# Nanobody mutations against a Cytophagia thioesterase domain-containing protein

The target was a thioesterase domain-containing protein from Cytophagia.

Target sequence: MNKTEHYDFLVKLFHSAPINKTIFVGSDMSLSDGEAKYELTVKEEFFHGGEAMHGAIYFKLLDDAAYFACATEVDDYFLVTKSYQIEFVRPVMGGKLTAKGKLLKADENGFLASSEILNEEGKVVGKGEGIFVKSRKPMPKLKD

Starting nanobody sequence: EVQLVESGGGLVQAGGSLRLSCVASGITLSRILNAWYRQPPGNERDWVATILDDTTFYADSVKGRFTVSRDNAKNTLYLQMNSLEPEDTATYYCWDFRHDIWGQGTLVTVSS

Here is the predicted structure of the unmutated complex.
Amino acid sequence: MNKTEHYDFLVKLFHSAPINKTIFVGSDMSLSDGEAKYELTVKEEFFHGGEAMHGAIYFKLLDDAAYFACATEVDDYFLVTKSYQIEFVRPVMGGKLTAKGKLLKADENGFLASSEILNEEGKVVGKGEGIFVKSRKPMPKLKD
Amino acid sequence: EVQLVESGGGLVQAGGSLRLSCVASGITLSRILNAWYRQPPGNERDWVATILDDTTFYADSVKGRFTVSRDNAKNTLYLQMNSLEPEDTATYYCWDFRHDIWGQGTLVTVSS
């Protein structure tokens, strides 16, 4: 697997998603071995009726960061999220968020990854772990 | 009926060119990701080329010789194959990511 071309493909895949072109426009994804960094500035459109960021937005950042961290190490089939356990640590009312994903374990049955969201002060606002599995959809086999 | 239909295969001499087409019917091709694969005689199916939005990716063995493109108005995926070599002999399949479906394949034979 050619890591440079593989990461380039994955970043383009992230940006090709309609949700990232619309609701989450301004998203930035960067990758390294078993790791992903997802940056996004909070918009008021993300708020629930209590005037803080909706829990669904935490999941979007955490899930994508964990997903793409796993995807850096997979070259044969596209992954899908099987499950994710989330902890909401602090409310969010604005600012730039950084979600960091890290692949923890990979075997023939699936991929375990963690992720956390940091605010501009470097404090964790949300975190969790997810299980990701291969789908039947083949990936391009990129080589150096 | 939902299907992908490849065409444009045939017998060509080494150094020649062919253009493959894949027309989707009953569905709209993915606007995000489509790909070409090939299966040489007696071998596994190999990835050839992918188009992802406006970006293209190629297997090393075909880079610089093959070009994948998509015409959304015609619901058609193309593979332009230039400077063909005997090693390009295979059945070529198109694949649609959105629906996870394959065409029936079109045979390309490159003679030396």

All structures and effects described here came from a structural model, so they are plausible predictions that have not been checked by experiment.

## L52Y

With L52Y, in CDR2 of the binder, predicted binding was much weaker than for the starting design, which remained the baseline. The leucine had rested against target F9, K12 and L13 on a helix. The mutant could not be placed reliably on the target, so the contacts of the tyrosine were unknown. Its large, rigid ring may not have fitted the space that held the leucine.

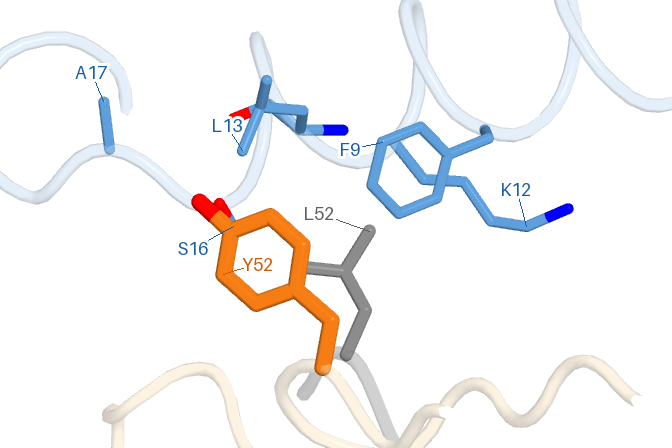
L52Y overlaid on the starting design's pose near target F9, K12, L13, S16 and A17, with the old side chain in gray, the new one in orange and target residues in blue. In every panel, a dashed line is a polar contact in that particular model; the text counts only contacts that most of the models share.

## T55S

The CDR2 mutation T55S was predicted to strengthen binding, and this mutant became the baseline. Threonine and serine both lay against target K12, so the contacts alone did not explain the gain. Serine keeps the hydroxyl but lacks the methyl group, which may have let it sit more comfortably beside the lysine.

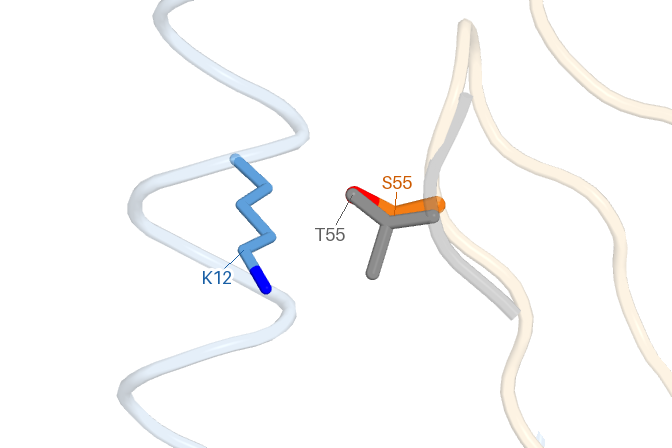
T55S beside target K12.

## I32P

In CDR1, I32P had a negative predicted effect and was dropped. The isoleucine had made a nonpolar contact with target P18, whereas the proline kept no consistent contact with the target. The lost packing probably contributed, and proline's restricted backbone could also have altered the loop.

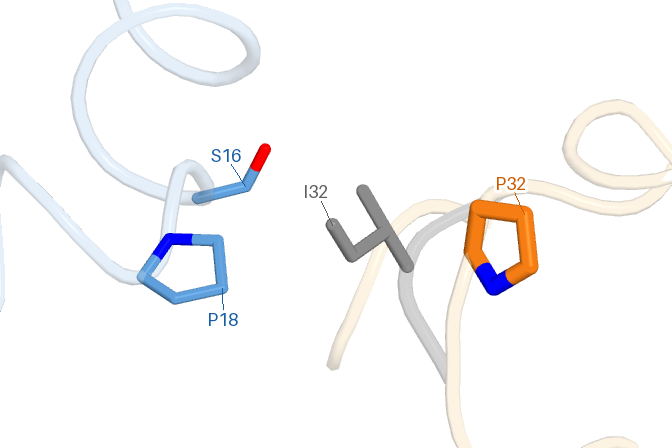
I32P with target S16 and P18.

## L33Q

Predicted binding was essentially unchanged by L33Q in CDR1, and the baseline kept its leucine. That side chain had leaned on the ring of target F9, while the glutamine only grazed target F9, L13, F78 and P140. Since a polar residue with such light contacts did about as well, the leucine's packing seemed to contribute little.

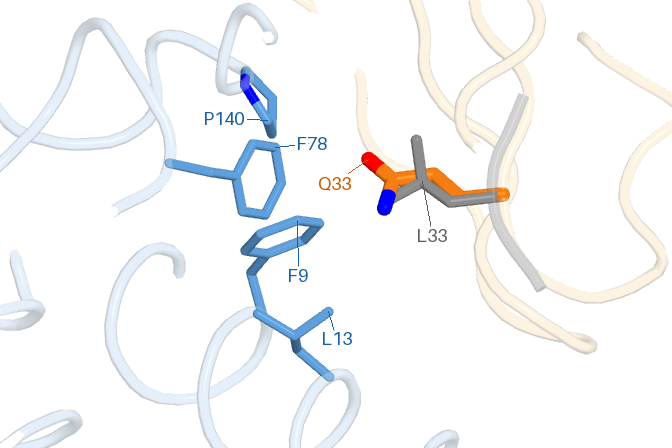
L33Q among target F9, L13, F78 and P140.

## F97I

F97I, in CDR3, was predicted to weaken binding and was not kept. The phenylalanine had packed against target F78 and K137, both in loops, and formed a backbone hydrogen bond to K137. Isoleucine preserved that bond and the F78 contact but lost the packing against K137. The broad aromatic ring probably covered both target side chains in a way that the smaller, branched isoleucine could not.

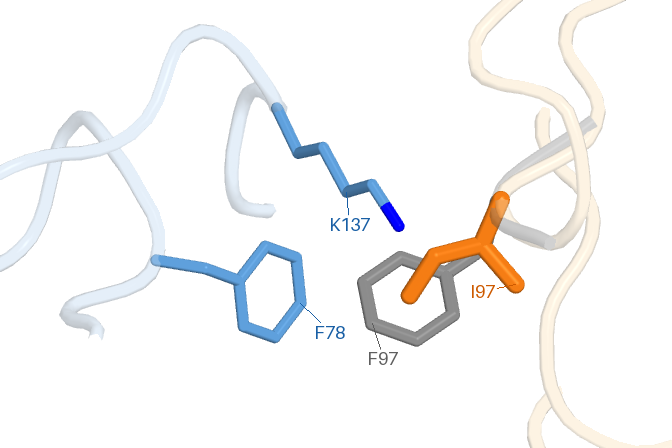
F97I next to target F78 and K137.

## D53T

The predicted effect of D53T, in CDR2, was neutral, so the baseline stayed as it was. The aspartate had sat against target S16 and formed a salt bridge with target K21. Threonine only brushed these residues, while binder I32 gained a contact with S16. That new packing may have offset the loss, and the salt bridge did not appear indispensable.

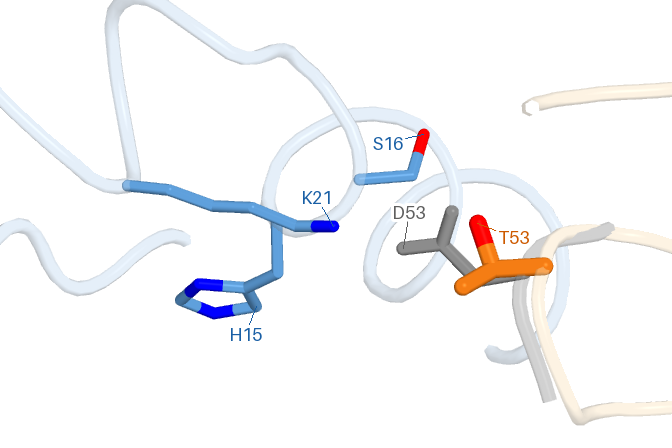
D53T near target H15, S16 and K21.

## I32L

The CDR1 mutant I32L was predicted to bind about as well as the baseline and was not carried forward. Where isoleucine had touched target P18, leucine settled against target S16. The two side chains have the same size and similar hydrophobicity, and one contact apparently substituted for the other.

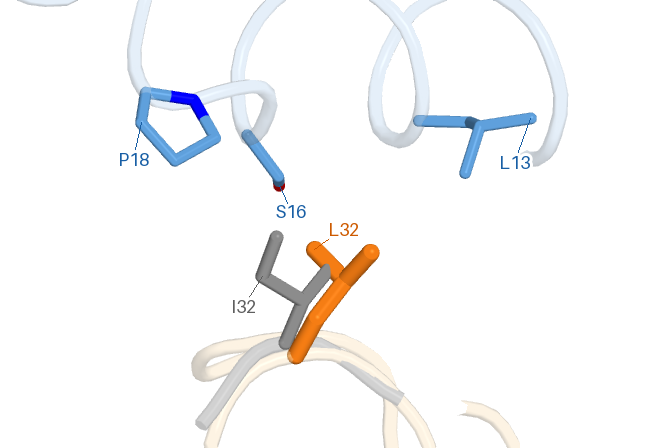
I32L with target L13, S16 and P18.

## S55L

Predicted binding was weaker with S55L in CDR2, so the serine stayed. Leucine still lay against target K12, and no lost contact accounted for the result. Together with the earlier gain from replacing threonine, this suggested that a small polar side chain suited the spot beside the charged lysine better than one with more nonpolar bulk.

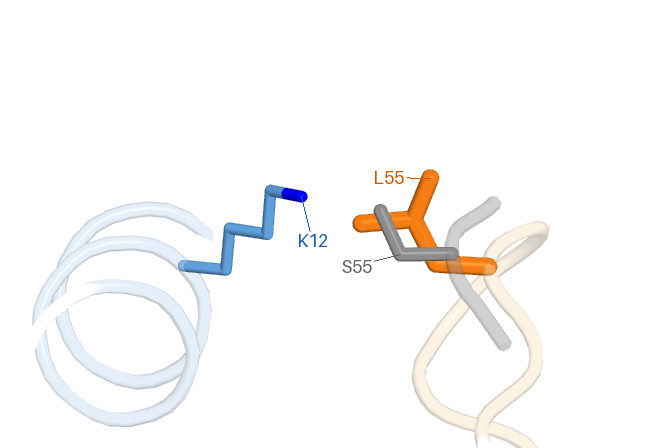
S55L beside target K12.

## L52M

L52M, in CDR2, had a negative predicted effect, and leucine was retained. Methionine reached the same target residues, F9, K12 and L13, and binder L33 even gained a contact with target F78. The contacts therefore gave no clear cause. As both tyrosine and methionine had fared worse, the compact, branched shape of leucine probably matched this helical surface better than a ring or a flexible chain.

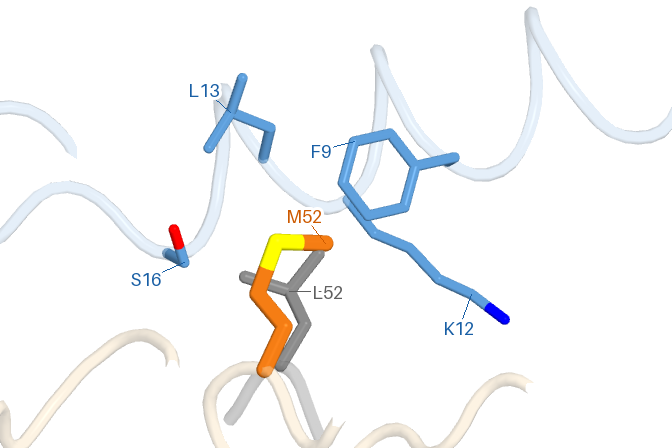
L52M with target F9, K12, L13 and S16.

## T50L

The CDR2 mutation T50L left predicted binding about the same and was not adopted. Threonine had only skimmed target F9 and P140, and the larger leucine packed against both. Elsewhere, binder L33 picked up target F78, and binder W47 and F57 picked up target M1. However, binder I32 lost target P18, and binder W47 lost target K141 and L142. Closer packing at one spot seemed to have been paid for at others.

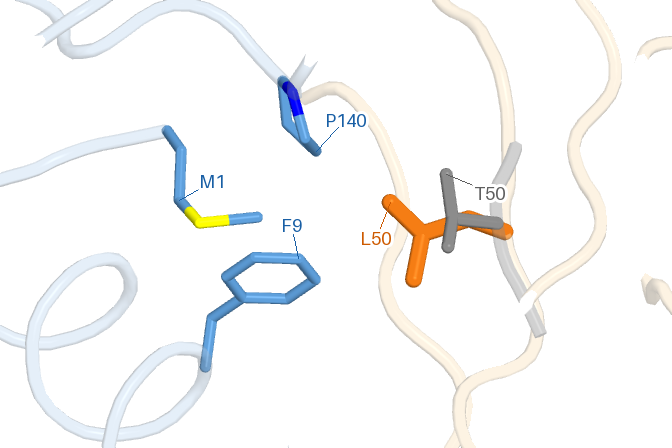
T50L near target M1, F9 and P140.

## D53N

D53N, in CDR2, was predicted to weaken binding greatly and was discarded. Asparagine is close to aspartate in shape but has no charge. It gave up the salt bridge to target K21 and kept only glancing contact with that residue and target S16. The missing charge may have contributed, but it could not be the whole cause, because threonine had lost the same interactions without a penalty. One possible distinction was that the asparagine mutant gained no compensating contact through binder I32.

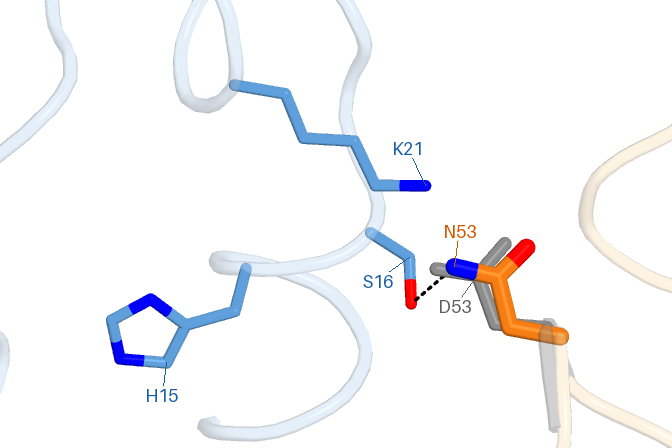
D53N near target H15, S16 and K21.

## I32N

With I32N in CDR1, predicted binding was weaker, and the baseline kept isoleucine. The packing against target P18 gave way to faint contacts with target S16 and P18. Leucine had been tolerated here while proline and asparagine had not, which pointed to a preference for a nonpolar side chain large enough to rest on the target.

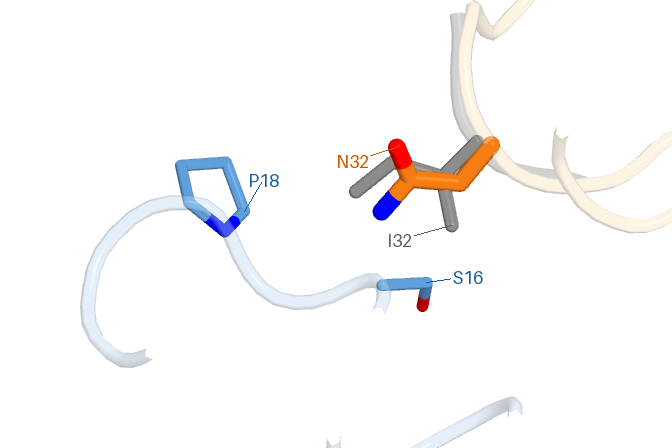
I32N with target S16 and P18.

## D53K

The predicted effect of D53K, a charge reversal in CDR2, was strongly negative, and the mutant was set aside. Lysine still lay against target S16, but it replaced the salt bridge with a positive charge close to target K21. Repulsion between the lysines was a likely cause, and a new contact between binder L33 and target F78 did not make up for it.

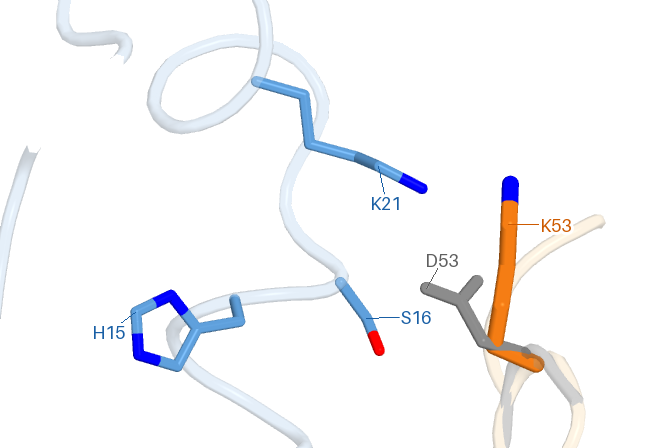
D53K near target H15, S16 and K21.

## D53E

Predicted binding was stronger with D53E in CDR2, which joined T55S in the baseline. Like aspartate, glutamate rested on target S16 and formed a salt bridge with target K21. The partners were the same, so the reason for the gain was uncertain. The extra methylene group may have let the carboxylate meet the lysine with better geometry.

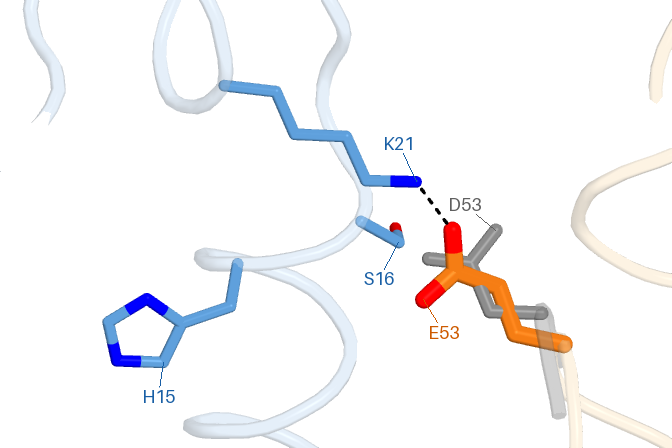
D53E near target H15, S16 and K21.

## F57Y

F57Y, in CDR2, was predicted to strengthen binding relative to the D53E/T55S baseline and was kept. Tyrosine preserved the ring's packing against target F9 and L142 and added a hydrogen bond to target D8. Its hydroxyl probably accounted for the gain by reaching a polar partner at the edge of a nonpolar patch without giving up the existing contacts.

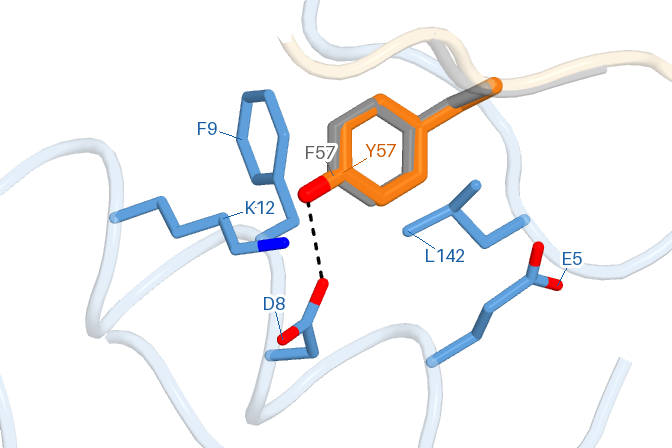
F57Y among target E5, D8, F9, K12 and L142.

## D53E/T55S/F57Y

The best design overall carried D53E/T55S/F57Y, all in CDR2, and its predicted binding was much stronger than that of the starting nanobody.

Final nanobody sequence: EVQLVESGGGLVQAGGSLRLSCVASGITLSRILNAWYRQPPGNERDWVATILEDSTYYADSVKGRFTVSRDNAKNTLYLQMNSLEPEDTATYYCWDFRHDIWGQGTLVTVSS

Its interface was modelled with confidence. In this complex, binder S55 formed a hydrogen bond with target K12, binder T50 packed against target P140, and binder I32 rested on target S16 rather than P18.

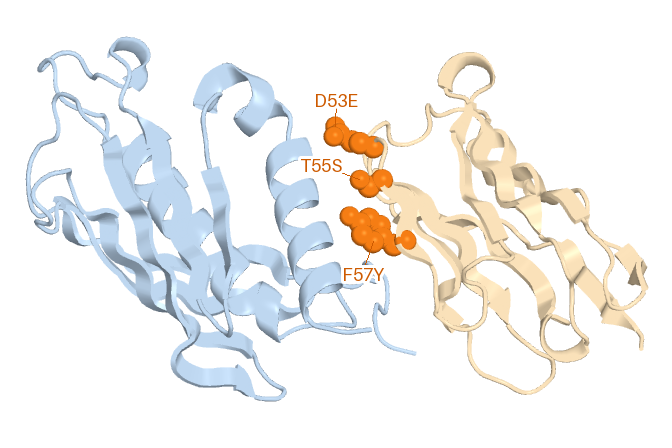
The whole final complex, with the target in pale blue, the binder in pale orange and the D53E/T55S/F57Y side chains as orange spheres.

## What the predictions favored for this target

On the target's helical surface, the predictions favored well-fitted nonpolar packing bordered by polar partners, supplied largely by CDR2. Leucine at binder position 52 suited target F9, K12 and L13, and tyrosine at 57 covered target F9 and L142 while bonding to D8. Glutamate did best at binder position 53, opposite target K21, and the small, polar serine did best at 55, beside target K12. In CDR1, position 32 favored isoleucine or leucine.

Against the target's loops, phenylalanine was preferred to isoleucine at binder position 97, where it spanned target F78 and K137. Binder Y37, W95, D100 and W102 together covered target K137 and P138, and binder W47 lay along target P140, K141 and L142. These binder positions were never mutated, nor was binder K63, which formed a salt bridge with target E5, so their side-chain preferences remained untested.

The predictions argued most strongly against tyrosine at binder position 52 and lysine or asparagine at 53. They also disfavored methionine at 52, leucine at 55, and proline or asparagine at 32. Extra contacts alone did not ensure stronger predicted binding. The gains came from small chemical changes that kept a residue's existing partners while adjusting its size, reach or hydrogen bonding.